# Shaping a nanobody against a bacterial cytidine deaminase

The starting design is a nanobody (VHH) of 121 residues, and its target is a bacterial cytidine deaminase. How it sits on the enzyme is uncertain, because the modelled complex does not settle into a reliable arrangement. All structures and outcomes here are computed predictions, with no measured affinity behind them.

Target sequence: MEKEKLVRAAYQAKEFSYAPYSNFHVGAALLGESGRVYLGCNIENAAFSPTNCAERTAVFKAVSEGERKFKAIALAGDKEEYLTPCGVCRQVMAEFCDPGDFQVICAKNETDFRVYTLQELFPEGFSPENL

Starting design: EVQLVESGGGLVQPGRSLTLSCAASGFTVDNNLMTWYRQAPGKQRELVAFILNGMIRYADSVKGRFTISRDNAKNSIYLQMNSLRPEDTALYYCAALLLNFDEDLDPADYWGQGTQVTVSS

Folding the sequences together gives this model.
């Protein structure tokens, strides 16, 4: 129930994606420990490498507003496939999140999704604890 | 009981302004995903704007002309529509996706009945 609501929010965020080069639109909904939800979408760039993914957009929004602890993130894309974050986005989430507790909800559609911990998607990941 | 009641629609001349209101009951508009949609005759419903806390997004067709806002004290959201065009003629709906993680509510969107906006000479 709670996860389904977060997935629906991610699908709404996808509606404002800027993806003129790939035509692949992604939305993200990030649940903070405060109970606030932060939305993000992918924002492509003509030079490609400055492209910002939906999950990073949501995380950076939340951090820039002063929240740095998160419970879960939902990801929604254009295809009927379970959408998982890329390695760069897994690293960004590892900076702020407890890998054993933070949930990554990878949606296929609004009612069919898989839930992972960040640890399951990014085992042995580099984090502030490694410094 | 969740209810959304839109108001403020009407007939206006091109270039004029209207403010739409959506009064919510049965939930608070704070920390819930609040959206304005519109549907013109013979067309599919399209998203106009949404607000979640301080996060606001607009469809490209209305960006710079429309402003969504929230008033927590009145438990309402608003759509300020400036520089109205005939193409903005539509039935405008308020919708809510409830993100209350402390309550077991249905995940479906809740919708108002709509308020008509007609822009013509």
């Amino acid at each position: 129930m709670e996860k389904e609501k977060l997935v629906r929010a991610a699908y709404q965020a996808k509606e404002f994606s800027y993806a003129p080069y790939s035509n692949f639109h992604v939305g993200a909904a990030l649940l903070g420990e405060s109970g606030r939800v932060y939305l993000g979408c992918n924002i492509e760039n003509a030079a490609f490498s400055p492209t910002n993914c939906a999950e990073r957009t949501a995380v950076f929004k939340a951090v820039s507003e002063g929240e740095r602890k998160f419970k879960a993130i939902a990801l929604a894309g254009d295809k009927e496939e379970y959408l998982t974050p890329c390695g760069v986005c897994r690293q960004v989430m590892a900076e702020f999140c407890d890998p054993g507790d933070f949930q990554v909800i990878c949606a296929k559609n609004e009612t069919d999704f898989r839930v992972y911990t960040l640890q399951e998607l990014f085992p042995e990941g580099f984090s502030p604890e490694n410094l | 009981e969740v209810q959304l009641v839109e108001s403020g629609g009407g007939l206006v001349q091109p270039g004029r302004s209207l403010t739409l209101s959506c009064a919510a009951s049965g939930f608070t508009v704070d920390n819930n995903l609040m959206t304005w949609y519109r549907q013109a005759p013979g067309k599919q419903r399209e998203l106009v704007a949404f607000i979640l806390n301080g996060m606001i997004r607009y469809a490209d067709s209305v960006k710079g002309r429309f402003t969504i806002s929230r008033d927590n004290a009145k438990n309402s959201i608003y759509l300020q529509m400036n520089s109205l065009r005939p193409e903005d003629t539509a039935l405008y709906y308020c919708a809510a996706l409830l993100l209350n993680f402390d309550e077991d509510l249905d995940p479906a969107d809740y919708w108002g009945q709509g308020t008509q906006v007609t822009v013509s000479s």

Each round makes substitutions in the template, meaning the best design so far. Numbering is sequential along each chain and follows no antibody scheme. Target residues are always identified as such, and all others belong to the binder.

## The binding loops: CDR1, CDR2 and CDR3

Round 1 introduces L33N/L105Y, and the variant is predicted to be a weaker binder than the template. CDR1 exchanges a leucine for a polar amide, and CDR3 exchanges one for a larger aromatic ring. Losing aliphatic surface may matter, but neither design is placed reliably enough for contacts to explain the result.

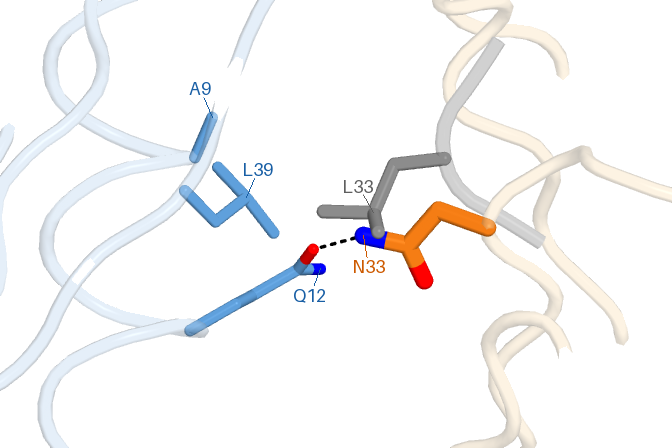
L33N is shown near target A9, Q12 and L39, with the old side chain gray, the new one orange and target residues blue. Only one of the repeated predictions is pictured each time, with dashes for its possible hydrogen bonds; the text goes by what most predictions agree on, which may be fewer bonds.

In round 2, the computed effect of L52H/Y58R/D109N on binding is detrimental. CDR2 becomes more polar and gains a positive charge, while CDR3 loses a negative one. The binder's placement remains uncertain, so no particular interaction can be blamed.

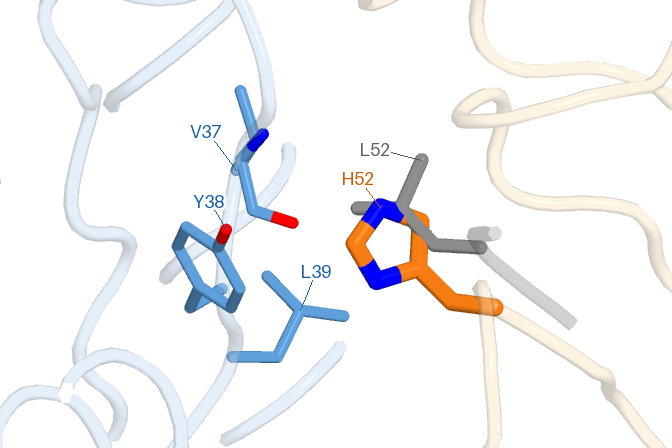
L52H is shown beside target V37, Y38 and L39.

For N31D/F50V/N53F, in round 3, predicted binding is lower. CDR1 acquires an acid, and CDR2 gives up an aromatic ring at position 50 while gaining one at 53. Without a dependable structure, the cause stays open.

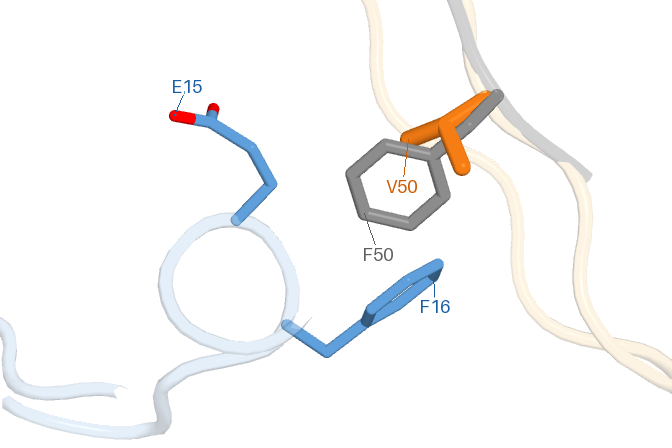
F50V is shown near target E15 and F16, with the old binder laid onto the new pose.

Round 4 tests L52F/F101Y, which is modelled as unfavorable for binding. Both side chains grow, through a ring in CDR2 and a hydroxyl in CDR3. Extra bulk or polarity could be responsible, though there are no trustworthy contacts to consult.

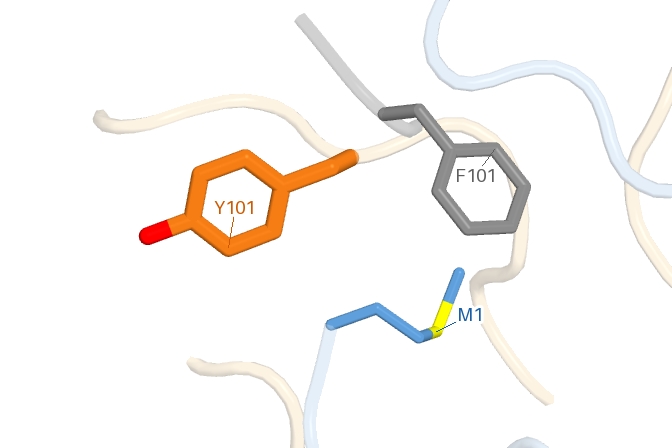
F101Y is shown near target M1, with the old binder superimposed on the new pose.

In round 5, the binder with L99W/P107E is predicted to underperform the template. CDR3 receives a bulky indole and trades a rigid proline for a flexible, charged glutamate. Where the altered loop meets the target is unresolved.

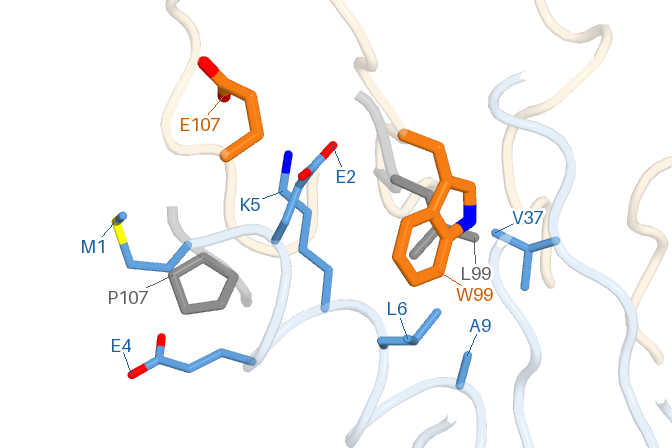
L99W/P107E is shown with target residues including E4, K5, A9 and V37.

Round 6 makes R57L/P107W, giving a weaker predicted binder than the template. CDR2 loses a charge, and both CDR2 and CDR3 gain hydrophobic surface, yet no well-defined complex emerges. The starting design remains the template.

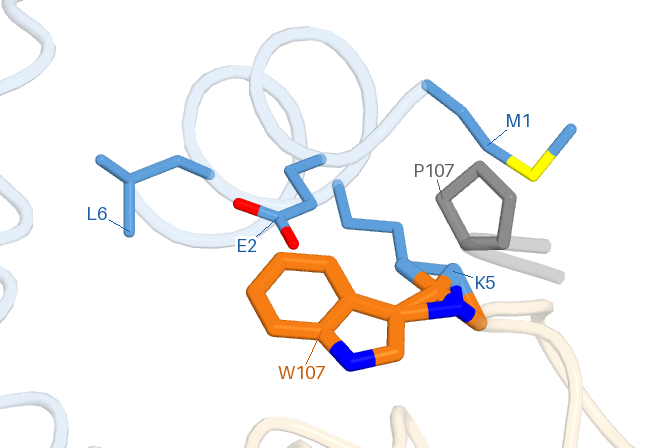
P107W is shown near target M1, E2, K5 and L6, with the old binder laid onto the new pose.

## CDR3 and the target's N-terminal helix

In round 7, the predicted effect of L98P/P107A on binding is favorable. The binder now adopts a credible pose, in which A107 rests against target K5 and makes a backbone hydrogen bond to target R8. P98 only grazes target K5.

Proline restricts backbone geometry and lacks an amide hydrogen. Removing it at one position and adding it at another plausibly reshapes CDR3 to fit the helix, although neither substitution can be credited alone. Both enter the template.

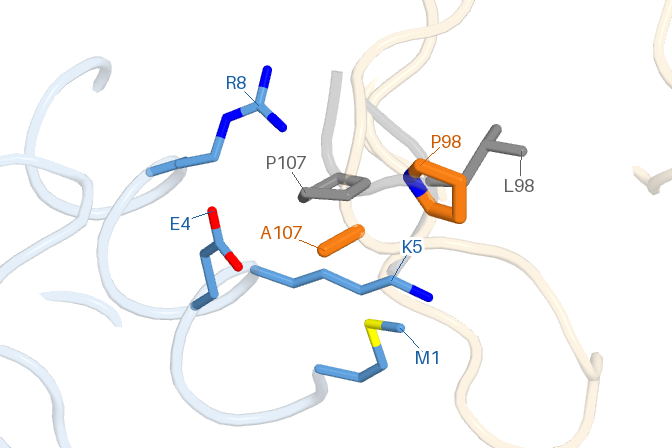
L98P/P107A is shown with target M1, E4, K5 and R8.

## CDR2 and the target's strand

For M55Q/F101M, in round 8, computed binding is higher. M55 in CDR2 lies against target Y38 and L39. Its replacement, Q55, hydrogen bonds to the backbone of target V37 and L39, packs against target Y38 and K61, and also hydrogen bonds to that lysine. An amide can both donate and accept hydrogen bonds, which suits exposed strand backbone.

In CDR3, M101 keeps the phenylalanine's contacts with target E2, K5 and L6 but no longer reaches target L31. Also lost are the hydrogen bonds from N31 to target G35 and from D106 to target K5, along with L97's contact with target A9. The glutamine's bonds may outweigh these losses. Both substitutions are carried forward.

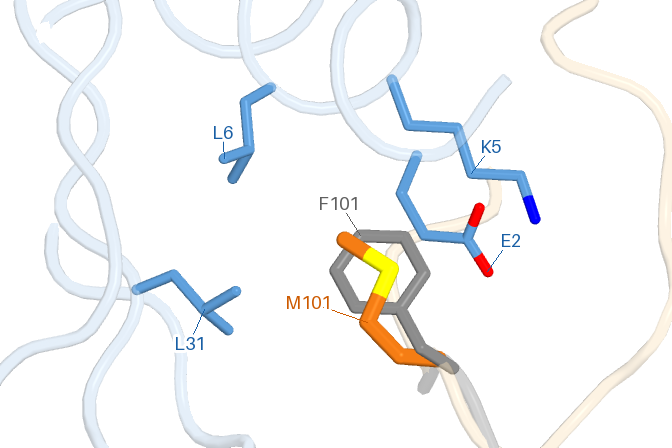
F101M is shown among target E2, K5, L6 and L31.

Round 9 tests R57G/A108R, which is predicted to be favorable for binding. R57 leans on target F16 but holds its positive charge near target K61. Glycine gives up most of that contact and removes the likely repulsion, a reasonable explanation for the gain. Position 108 in CDR3 hardly meets target R8 as either alanine or arginine, so its contribution is unclear. Elsewhere, L97 regains target A9 and F50 loses contact with target Q12. The template takes both substitutions.

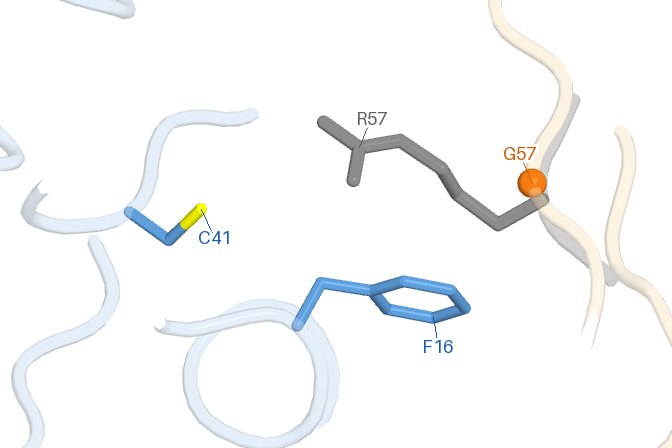
R57G is shown beside target F16 and C41.

In round 10, the binder with L52M/Y58I is predicted to underperform the template by a wide margin. M52 covers target V37 and L39 as leucine does, and position 58 remains at the fringe of target F16. L97 loses target A9, while N53 gains a hydrogen bond to the backbone of target V37 and D109 forms a salt bridge with target R8. These contacts do not explain so large a drop. Branched leucine may simply fit the strand better than flexible methionine.

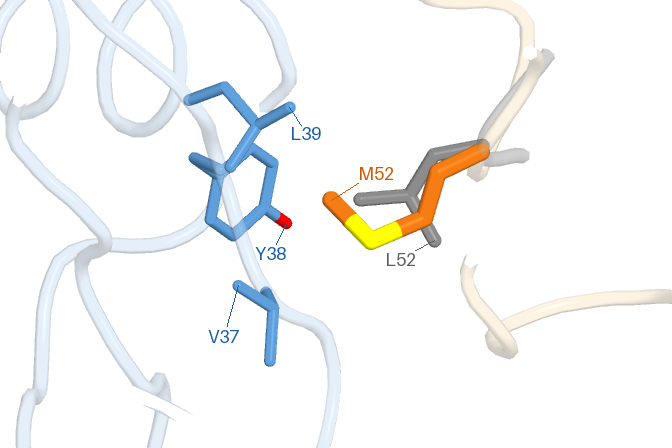
L52M is shown against target V37, Y38 and L39.

## The helix face and its surroundings

Round 11 introduces N31D/M101Y/A107P, and the variant is a far weaker predicted binder than the template. Y101 touches target E2 and L31 but loses methionine's packing against target K5 and L6. P107 contacts target M1 and K5, giving up alanine's contact with target E4 and its backbone hydrogen bond to target R8. Position 31 only brushes target R36 in either form.

Q55 also loses its hydrogen bond to target K61, and a new salt bridge from D109 to target R8 does not compensate. The pattern suggests that CDR3 sits less well along the helix.

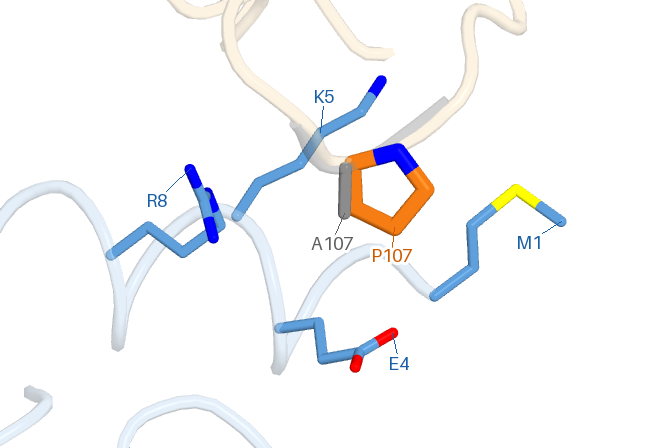
A107P is shown with target M1, E4, K5 and R8.

In round 12, the modelled effect of T35S/L105D/A107D on binding is strongly detrimental. S35 preserves threonine's hydrogen bond to target Q12, so suspicion falls on the aspartates. D105 loses the backbone hydrogen bond to target K5. D107 exchanges alanine's helix contacts for target M1 and brings a negative charge close to target E4. M101 also slips off target K5 and L6, and framework L47 off target Q12. A helix bearing lysine and arginine can still repel an acid placed beside its glutamate.

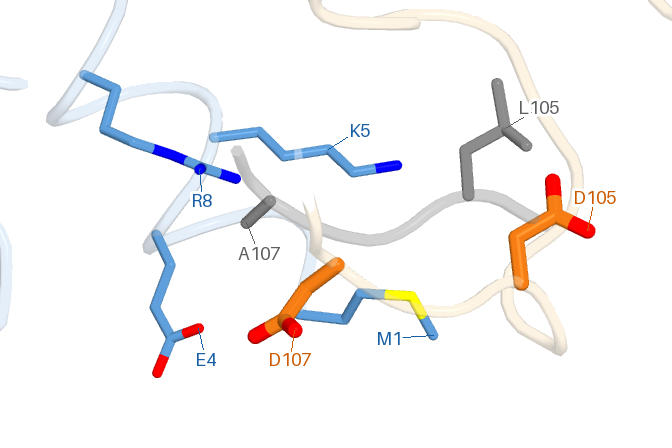
L105D/A107D is shown near target M1, E4, K5 and R8.

For G54S/M101F/D106E, in round 13, predicted binding is higher. G54 scarcely reaches target R36, whereas serine supplies a hydroxyl and hydrogen bonds to target E65. F101 retains target E2, K5 and L6 and recovers target L31, so its ring spans helix and strand. Position 106 stays marginal to target K5. The new bond and the broader nonpolar contact are both plausible contributors, and all three substitutions join the template.

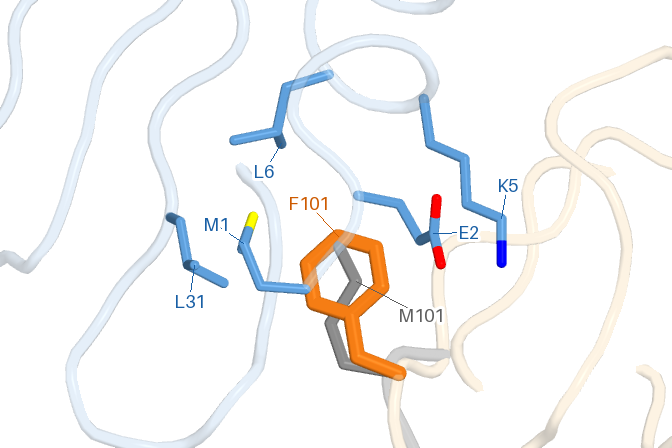
M101F is shown among target M1, E2, K5, L6 and L31.

Round 14 tests P98D/F101Y, which is computed to be highly unfavorable for binding. Y101 leaves the patch occupied by phenylalanine and contacts only target M1. D98 gains a backbone hydrogen bond to target K5 and D109 pairs with target R8, but L105 loses its own bond to target K5, and L99 trades target A9 for target M1. Every variant with Y101 fares worse than its template, perhaps because a hydroxyl is costly to bury beside leucines, although that substitution is never tested alone.

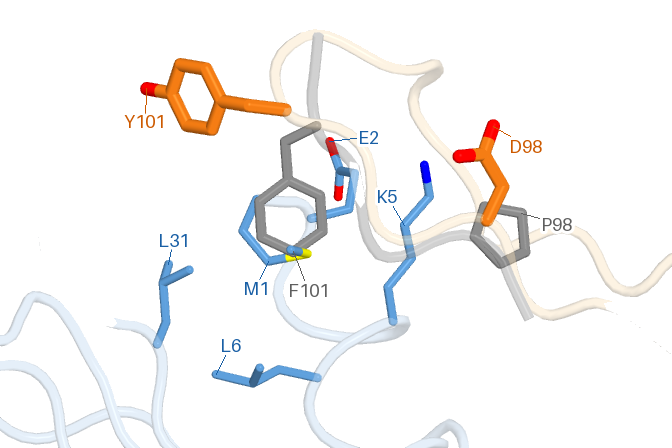
P98D/F101Y is shown with target M1, E2, K5, L6 and L31.

In round 15, the binder with F50V/L97Y/P98D is expected to underperform the template. The smaller V50 keeps target F16 and meets target Q12 but loses target L39. Y97 lies against target K5 and R8, where leucine covers target R8 and A9. Salt bridges form from D98 to target K5 and from D109 to target R8, yet T35 and L47 both let go of target Q12, and A107 of target E4. Exposed charge pairs compete with water and may be poor payment for a disturbed fit.

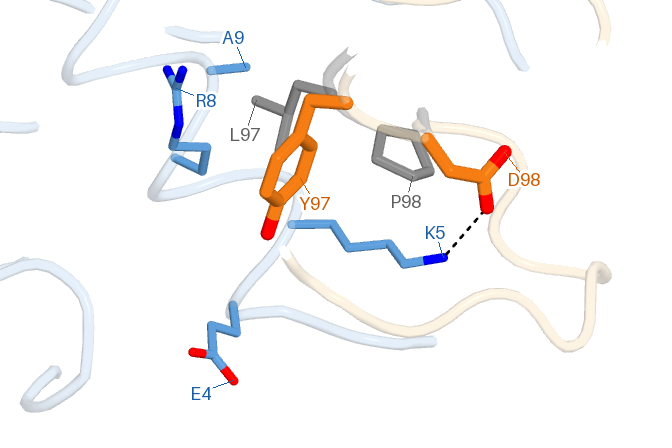
L97Y/P98D is shown beside target E4, K5, R8 and A9.

Round 16 makes P98R/E103K, giving a much weaker predicted binder than the template. Both original residues only skim target K5. R98 makes a backbone hydrogen bond to it, while K103 has no lasting target contact. The loop's other contacts shift: L97, D104 and E106 engage target K5, but L105 loses its bond there, L99 loses target A9 and A107 loses target E4.

Variants with either an acid or a base at position 98 fall behind. This is consistent with proline serving to hold the loop's shape, though other substitutions accompany each test.

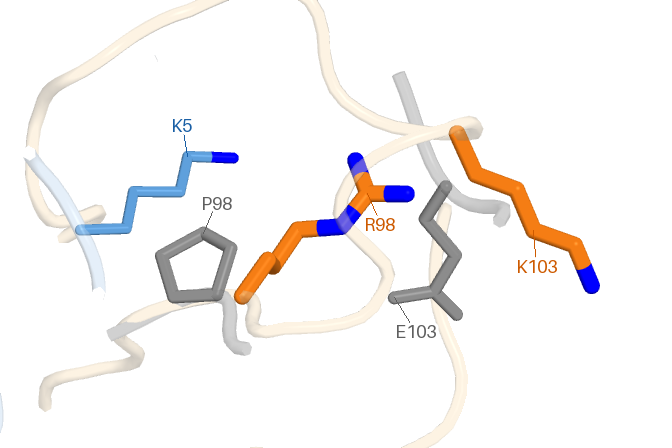
P98R/E103K is shown around target K5.

## CDR2 around target F16

In round 17, the predicted effect of N53G/G57K on binding is detrimental. G53 gives up asparagine's packing against target R36 and may loosen the loop. K57 restores contact with target F16 but also returns a positive charge to this position. Unlike R57, it shows no close approach to target K61, so repulsion is a less secure explanation here.

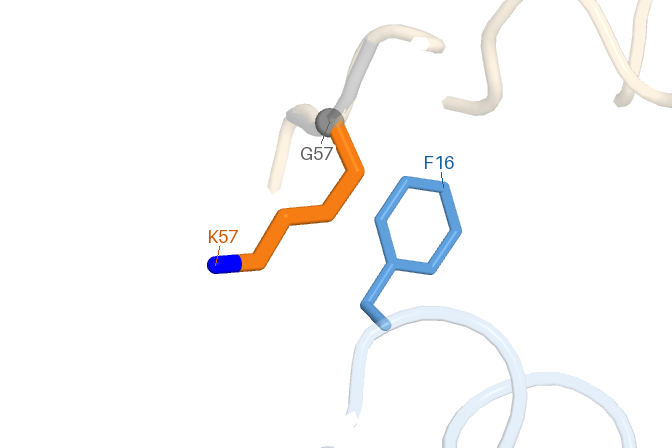
G57K is shown beside target F16.

For F50R/Q55L, in round 18, modelled binding is far lower. R50 keeps target F16 and hydrogen bonds to target Q12, but loses target L39. L55 rests against target Y38 and L39, yet its side chain cannot make glutamine's hydrogen bonds to the strand backbone or to target K61. The likely mismatch runs both ways, with a charge on a nonpolar patch and a hydrocarbon facing polar partners.

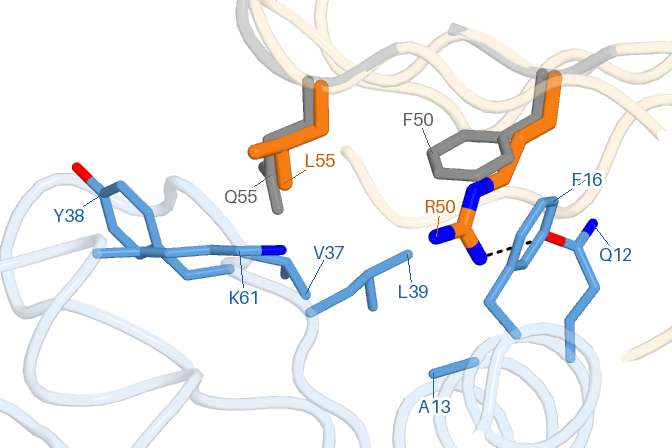
F50R/Q55L is shown with target residues including Q12, F16, V37, Y38, L39 and K61.

## The whole interface

The best design overall is the template from round 13, which differs from the start by G54S/M55Q/R57G/L98P/D106E/P107A/A108R. It is predicted to bind far better than the starting design, and its interface is modelled with confidence.

Final design: EVQLVESGGGLVQPGRSLTLSCAASGFTVDNNLMTWYRQAPGKQRELVAFILNSQIGYADSVKGRFTISRDNAKNSIYLQMNSLRPEDTALYYCAALPLNFDEDLEARDYWGQGTQVTVSS

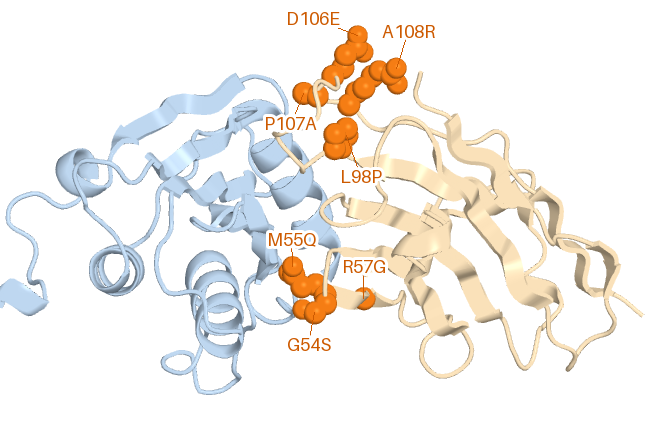
The whole final complex shows the target in pale blue, the binder in pale orange and the side chains that differ from the start as orange spheres.

Along the target's N-terminal helix, the predictions favor nonpolar side chains supported by backbone hydrogen bonds. L33, L97 and L99 gather around target A9, and F101 reaches across target E2, K5, L6 and L31. The backbones of L105 and the small A107 bond to target K5 and R8 respectively, with P98 probably shaping the loop. Farther along, T35 hydrogen bonds to target Q12, while L47 and the aromatic F50 cover target F16.

At the strand and the neighboring helix, they favor mixed chemistry: leucine at 52 against target V37 and L39, asparagine at 53 against target R36, a small hydroxyl at 54 for target E65, and a glutamine amide at 55 for the strand backbone and target K61.

Because substitutions are tested in groups, the warnings are inferences. The predictions disfavor tyrosine at 101, proline or an acid at 107, charges at 98, positive residues at 50 and 57, replacements for L52, and a nonpolar side chain at 55. They reward preserving close packing and backbone hydrogen bonds over adding salt bridges to target K5 or R8.